# Binder edits against Craniofacial development protein 2-like

The target is Craniofacial development protein 2-like from Artemia franciscana.

Target sequence: MRTLDKFRIDIAGLSETRLTGFGTLNNETYHILYSGLETRKEAGVGMTLGSRAEKCLVDWEPINEQILRARFATSQAKLTVFVVYAPTNDTVDQIKNDFYRVLSNVVSKAHQHDIVTLCGDFNAKV

Starting minibinder sequence: MSEALKELLEIMKKVLKERKIKNAIVIALDKDGNLRATPVNDDVDKISEEFNLDPDSLKSIMLIDVSGLSEEEAEEKIKKGIEILKEFLKSR

The two are predicted to dock like this:
């Protein structure tokens, strides 16, 4: 067992994964969660989990190619993490409004009292 | 602040109202590693005025509910939240 891991979480958000569908990938070092478009190899979000984070993972959900949710239970806190790849500011308003509507709905459903974190690419000004 | 940050703060305002959160902390991390934190309640407009971030460099934003916690419990929860944000910075 690695030393006292209970106080540290090793999580990283990924964007532009270009992976289709959703699922997990594993190698010797990382467990990767991903969420992308059904058939097109463009966009896509993911999350890398180190061994500490993987052991704490309670559940996760591929929302769409721009949003992924994962929930972790550590000894001191529970947290919900969203990886987000927001549309650019110059995107058509309908697409932006739809994105933020979906994001609002899923963030609102995070488990009560969890620490809630959004990370990733919130897209720069236009 | 960018339009995206305004949208994120509105989402956090909705969460505060829907869950009747009385005391919370919002913590933001920018791409240079700078942290900003502000206590928040139902008044989201005050959140926007007090959050003086570089609007184009937001990396992460976190909401921590501290309602009903002692000062010691809240400080520990906030410290853990900051540690989580720093771990995300290392992964870039």
């Amino acid at each position: 067992m690695r030393t006292l891991d209970k106080f540290r979480i090793d999580i990283a958000g990924l964007s532009e994964t270009r992976l289709t569908g959703f699922g997990t990938l594993n190698n010797e070092t990382y467990h990767i969660l991903y969420s992308g478009l059904e058939t097109r190899k463009e966009a896509g979000v993911g999350m890398t989990l180190g061994s500490r984070a993987e052991k704490c993972l309670v559940d996760w959900e591929p929302i769409n190619e721009q949003i992924l949710r994962a929930r972790f239970a550590t000894s001191q806190a529970k947290l919900t993490v969203f990886v987000v790849y927001a549309p650019t500011n110059d995107t058509v308003d309908q697409i932006k409004n739809d994105f933020y509507r979906v994001l609002s709905n899923v963030v609102s459903k995070a488990h009560q009292h969890d620490i809630v974190t959004l990370c990733g690419d919130f897209n720069a000004k236009v | 602040m960018s339009e995206a940050l305004k949208e994120l703060l509105e989402i956090m305002k909705k969460v505060l109202k829907e869950r009747k959160i009385k005391n919370a902390i919002v913590i933001a991390l920018d791409k240079d590693g700078n942290l900003r934190a502000t206590p928040v309640n139902d008044d989201v407009d005050k959140i926007s005025e007090e959050f003086n971030l570089d609007p184009d460099s937001l990396k992460s934003i976190m909401l921590i509910d501290v309602s009903g916690l002692s000062e010691e419990e809240a400080e520990e929860k906030i410290k853990k939240g900051i540690e989580i944000l720093k771990e995300f910075l290392k992964s870039r």

All structures and binding effects here are model predictions, and experiments might show something different.

## Helix 3 and nearby contacts

Trial 1 makes the binder edits L58K and I84L. Predicted affinity falls sharply relative to the baseline, the best design so far and here the starting sequence. In the baseline, loop residue L58 rests against target F122, and I84 in helix 3 meets target L79. The variant cannot be placed reliably on the target. Putting a charge beside an aromatic ring may be costly, but the change of shape at 84 could also contribute.

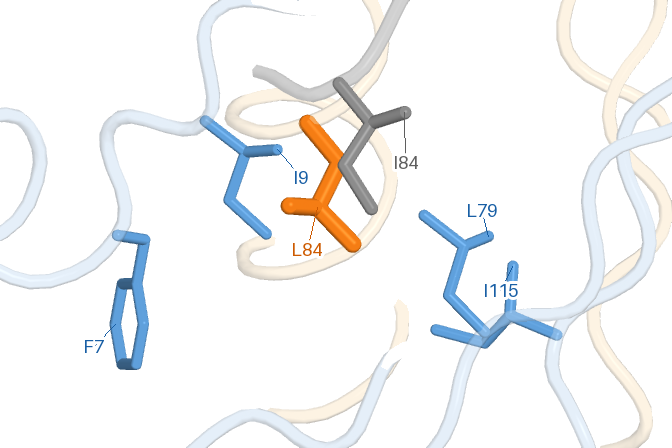
I84L near target F7, I9, L79 and I115, with the old side chain gray, the new one orange and target residues blue. In every panel, a dashed line is a polar contact in that particular model; some don't hold up in repeat predictions, and the text doesn't count them.

Trial 2 places K14S and G81M in the baseline and is predicted to shift binding unfavorably. Serine in helix 1 loses the hydrogen bond that K14 makes to target S104. Methionine in helix 3 leans on target I115, which glycine only grazes, but binder I64 loses its own contact with I115. The added bulk may displace existing packing.

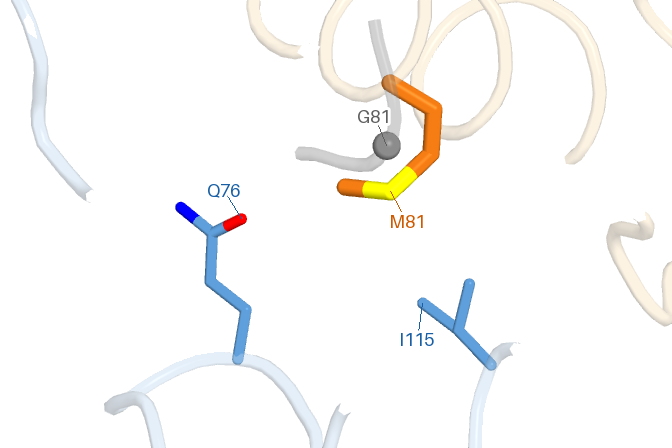
G81M beside target Q76 and I115.

Trial 3 combines E18S and K80R, and the binding outlook is likely neutral. E18 in helix 1 only brushes target S108, so serine has little to lose. Arginine at 80 lies against target Q76 as lysine does, preserving both charge and contact. The baseline stands.

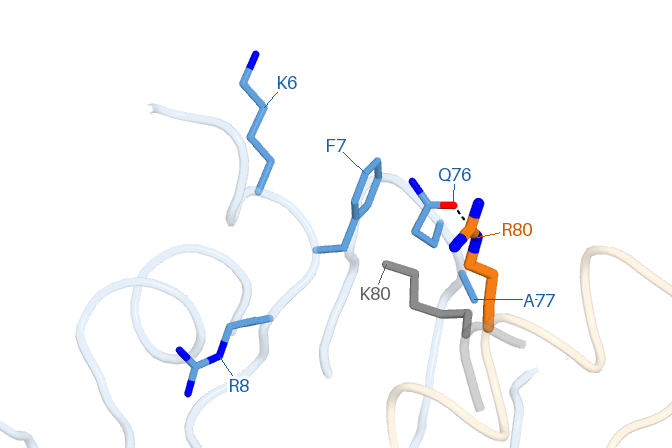
K80R with target F7, R8, Q76 and A77.

## Strand 3 and helix 1

Trial 4 introduces L63I and D65N in strand 3, and the variant's predicted affinity decreases. Isoleucine keeps the backbone hydrogen bond to target V116 and adds side-chain contact with it. Asparagine trades the aspartate's bond to target H113 for one to the backbone of Q112. Binder F88 also leaves target A12 and C119, suggesting a small rearrangement that outweighs the gains.

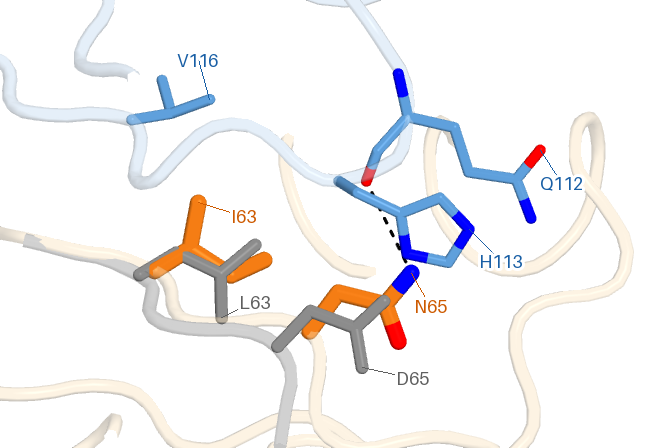
L63I and D65N with target Q112, H113 and V116.

In trial 5, A4F and R19Y in helix 1 shift modelled binding unfavorably. Phenylalanine fills space against target A86, Y100 and F122, where alanine makes little contact. Tyrosine retains the bonds from R19 to the target backbone at S108 and A110, loses that at H111 and engages Q112. However, binder L8 leaves target F122, and binder K59 and S60 disengage from target G120 and C119. The new bulk may pry this end of the strand away.

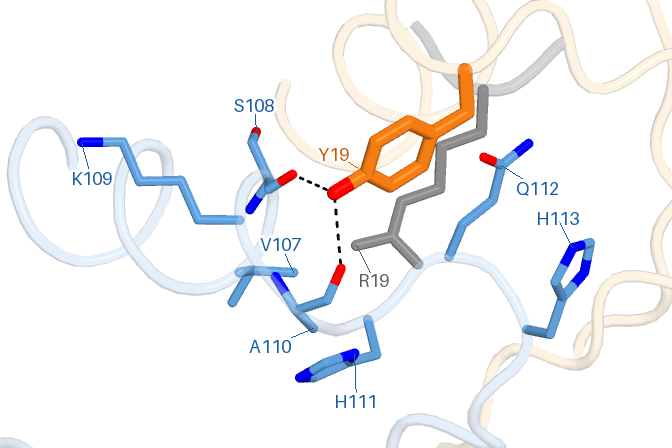
R19Y along the target segment from V107 to H113.

Trial 6 pairs A4M with I64K, and the predicted outlook is strongly negative. No dependable bound arrangement emerges. I64 in strand 3 normally covers target I115, a nonpolar surface that probably suits lysine poorly, although the longer side chain at 4 may share responsibility.

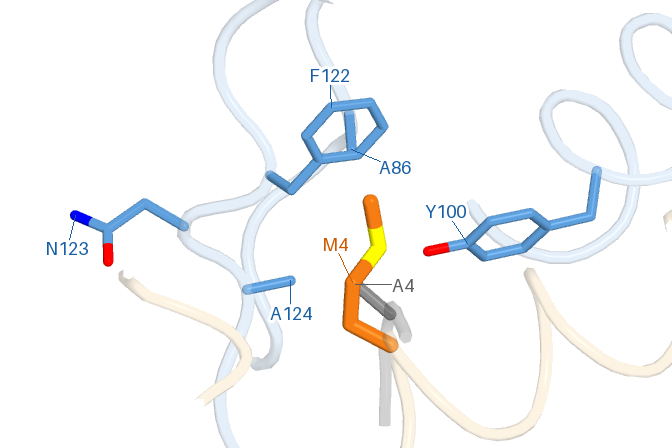
A4M near target A86, Y100, F122 and N123.

Trial 7 makes A4K and E7A, and computed affinity decreases. Lysine reaches target F122 and N123 and hydrogen-bonds to their backbone, while alanine at 7 still touches target Y100. Binder F88 loses target A12, but that also happens in the neutral trial 3. The contacts do not explain the decline.

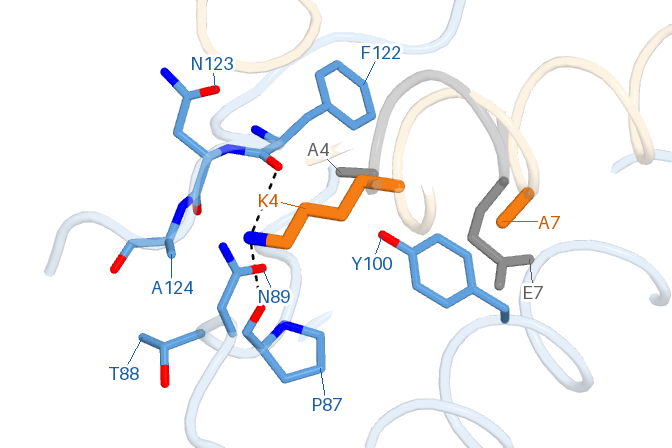
A4K and E7A with target N89, Y100, F122 and N123.

Trial 8 puts I61V and L85K into the baseline, with a large unfavorable shift in predicted binding. Valine keeps the strand's backbone bond to target L118. L85 in helix 3 scarcely reaches target T117, and lysine finds no stable partner. Since the interface changes so little, one possibility is that these edits disturb the binder's own hydrophobic packing.

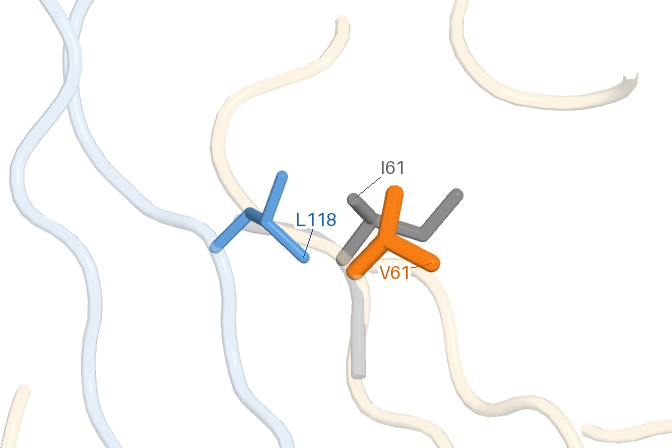
I61V opposite target L118.

## Around target Q112, I115 and T74

For trial 9, with M62Q and K77R, the binding outlook is likely positive. Glutamine in strand 3 preserves methionine's contacts with target I115 and T117 and adds a hydrogen bond to T117. Arginine in helix 3 does what lysine did, touching target I115 and bonding to the backbone of H113. A polar partner for the threonine is a plausible source of the gain, though neither edit is tested alone. This variant becomes the baseline.

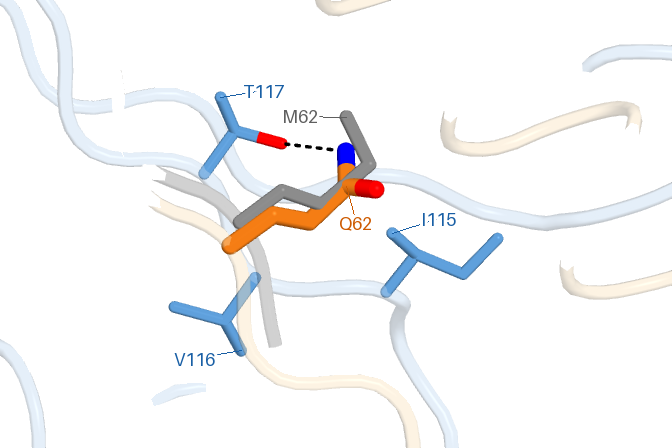
M62Q facing target I115, V116 and T117.

Trial 10 introduces I11V and R19Q in helix 1, and predicted affinity is maintained. The smaller valine still sits against target L103, S104 and V107. Glutamine keeps the bond to the backbone of target A110 and gives up those to S108 and H111, while the binder backbone gains one to Q112. Binder K14 and V15 settle against target S108, perhaps compensating. Neither edit is kept.

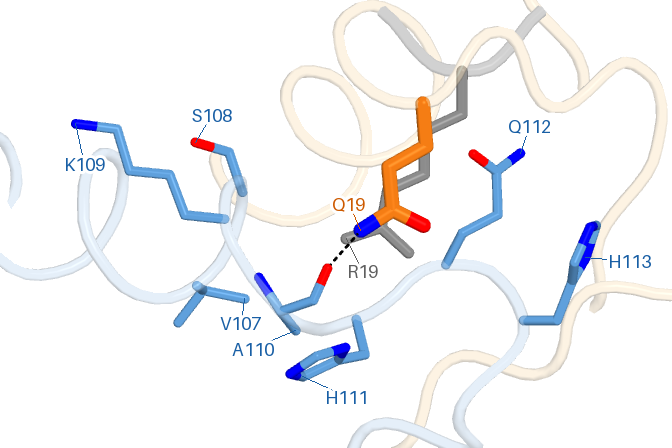
R19Q beside target S108, A110, H111 and Q112.

Trial 11 applies R77K and K80Y to the baseline and shifts predicted binding favorably. The restored lysine keeps the same contacts with target H113 and I115. Whereas K80 touches only target T74 in this baseline, tyrosine spreads across F7, T74, Q76, A77 and L79 and hydrogen-bonds to T74. A broad ring probably suits this largely nonpolar patch. Binder I84 also gains target I9, and binder E87 swaps its salt bridge with target R8 for bonds to the backbone of I9 and D10. Both edits carry forward.

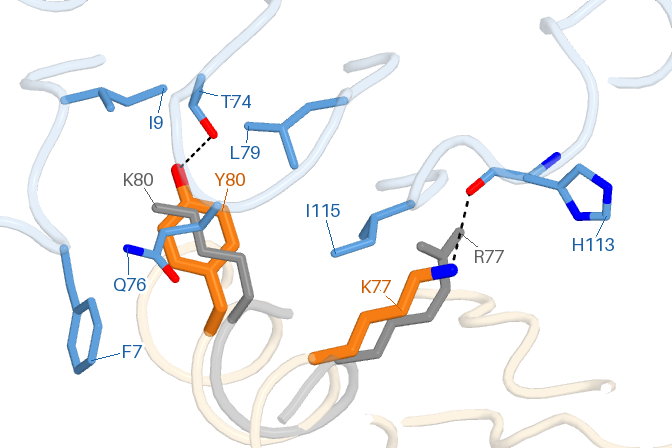
K80Y and R77K with target F7, T74, Q76, L79, H113 and I115.

## The strand pairing and flanking regions

Trial 12 combines A4Q and I61K, and the expected effect on binding is strongly negative. The model finds no convincing placement for the binder. The baseline's A4 lies at the fringe of target Y100 and F122, while I61 pairs with target L118 through its backbone. Lysine could make that same bond, so the difficulty may be its charge in a nonpolar setting, the larger residue at 4, or both.

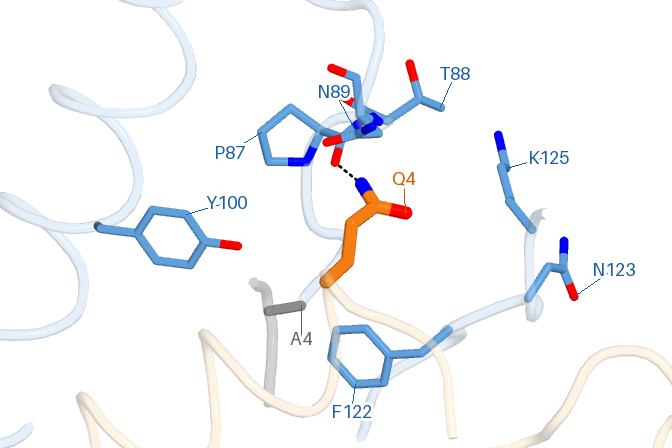
A4Q near target N89, Y100, F122 and N123.

Trial 13 makes G81M and K90R, and computed affinity drops steeply. Methionine again reaches target I115, but binder D65 and K77 both lose their hydrogen bonds to target H113. As in trial 2, bulk at 81 accompanies lost contacts nearby, consistent with crowding. In the terminal loop, arginine gives up lysine's contact with target A12 and sits near target R8, where the like charges may repel.

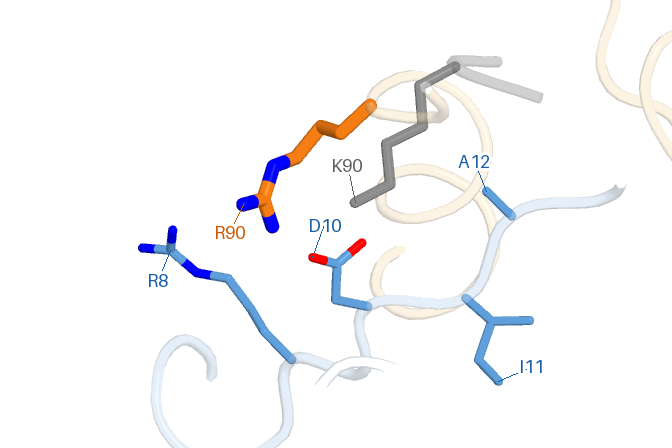
K90R with target R8, D10, I11 and A12.

In trial 14, I61F and L63Q shift predicted binding unfavorably. Both residues keep their backbone bonds, to target L118 and V116 respectively, and binder D56 gains a hydrogen bond to target N123. These contacts leave the loss unexplained. Side-chain shape and polarity may matter along this strand even when the pairing survives.

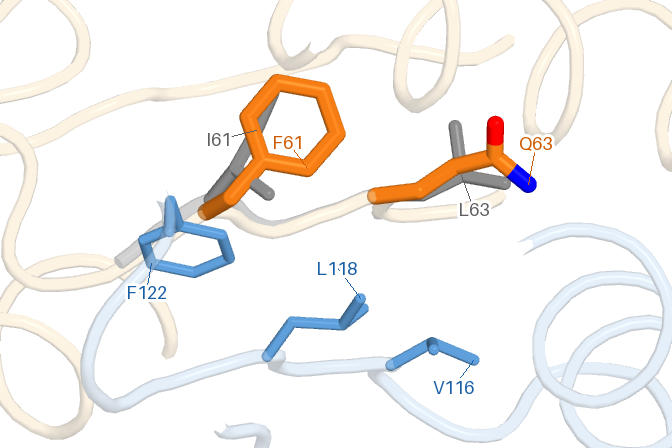
I61F and L63Q with target V116, L118 and F122.

Trial 15 pairs Y80F with I84H, and its binding outlook is likely neutral. Phenylalanine loses the hydrogen bond to target T74 but covers the same patch and extends to I9 and I115. Histidine retains isoleucine's contacts with target I9 and L79 and adds a hydrogen bond to T117. The ring at 80 may matter more than its hydroxyl, unless histidine is offsetting a loss. The baseline is unchanged.

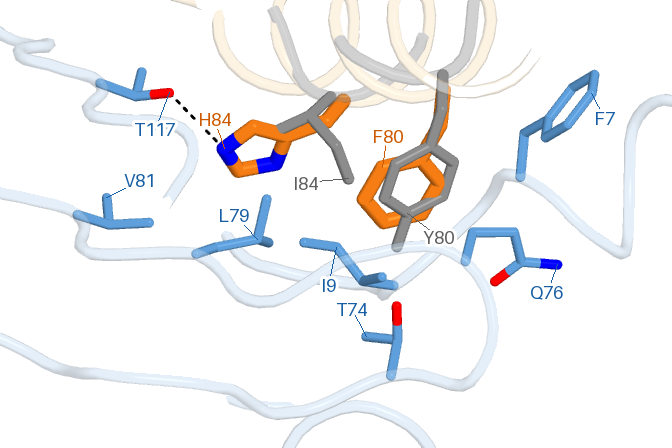
Y80F and I84H with target F7, I9, T74, L79 and T117.

Trial 16 introduces D56E and K59A, and predicted affinity increases. The longer glutamate in the loop rests against target N123, which aspartate only skims. Alanine at the start of strand 3 loses the backbone bond to target G120. Meanwhile, binder E3, P55 and I61 gain contacts with target N89, F122 and L118, respectively. This end of the binder appears to settle into a closer fit, and the pair joins the baseline.

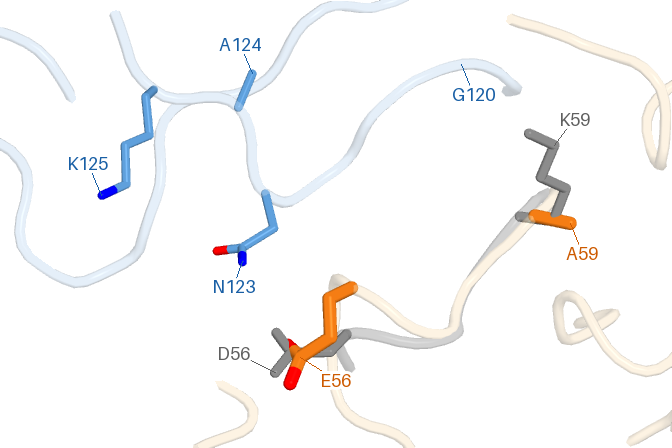
K59A and D56E with target G120, N123, A124 and K125.

Trial 17 adds L63I and S91L to the baseline, with a large unfavorable shift in modelled binding. Isoleucine keeps the backbone bond to target V116. In the terminal loop, leucine touches target A12 but lacks the hydroxyl with which serine can bond to the backbone of G13. The contacts just gained by binder E3, P55 and I61 disappear, although A59 recovers the bond to target G120. The lost polar anchor may matter, but L63I also features in the decline in trial 4.

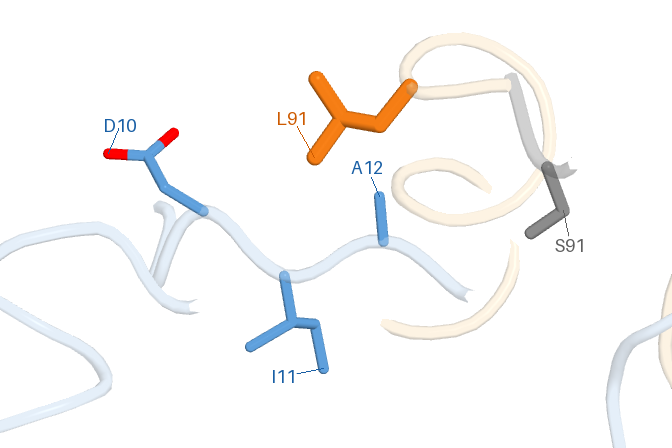
S91L near target D10, I11 and A12, with the old binder laid onto the new pose.

## What the target wants from a binder

The best design comes from trial 16. It differs from the start by D56E, K59A, M62Q and K80Y, and is predicted to bind far better, with a confidently modelled interface.

Final sequence: MSEALKELLEIMKKVLKERKIKNAIVIALDKDGNLRATPVNDDVDKISEEFNLDPESLASIQLIDVSGLSEEEAEEKIKYGIEILKEFLKSR

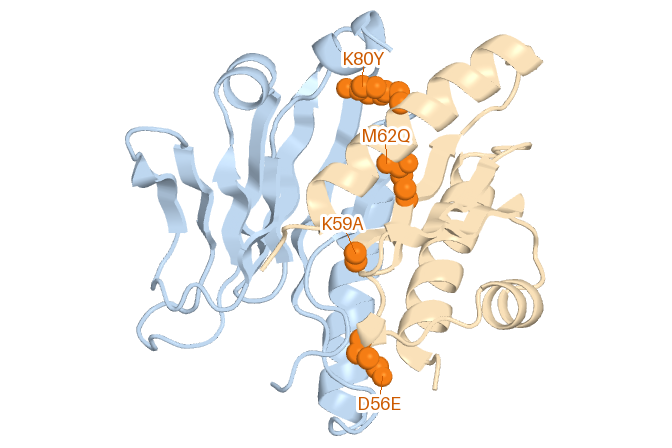
The final complex, with the target pale blue, the binder pale orange and side chains that differ from the start as orange spheres.

The predictions favor a binder strand that pairs with target V116 and L118 through I61 and L63, with Q62 offering a hydrogen bond to target T117 and D65 one to target H113. In helix 3, they favor an aromatic ring at 80 over target F7, T74 and L79, supported by I84 or histidine there, and by F88 against target I11, V81 and C119.

Helix 1 supplies a branched nonpolar residue at 11 for target L103 and V107, and hydrogen-bond donors at 14 and 19 for target S104 and the backbone around A110. Binder L8, P55 and L58 cover target F122, with glutamate at 56 and alanine at 59 favored together. A small polar residue at 91 meets the target backbone at G13.

The predictions disfavor larger side chains at binder positions 4 and 81, lysine in place of the nonpolar residues at 58, 61, 64 and 85, and the other replacements tried at 61 and 63. Because the edits come in pairs, each of these preferences is an inference. Added local contacts are not enough, since several variants gain them while losing contacts elsewhere and are predicted to bind worse.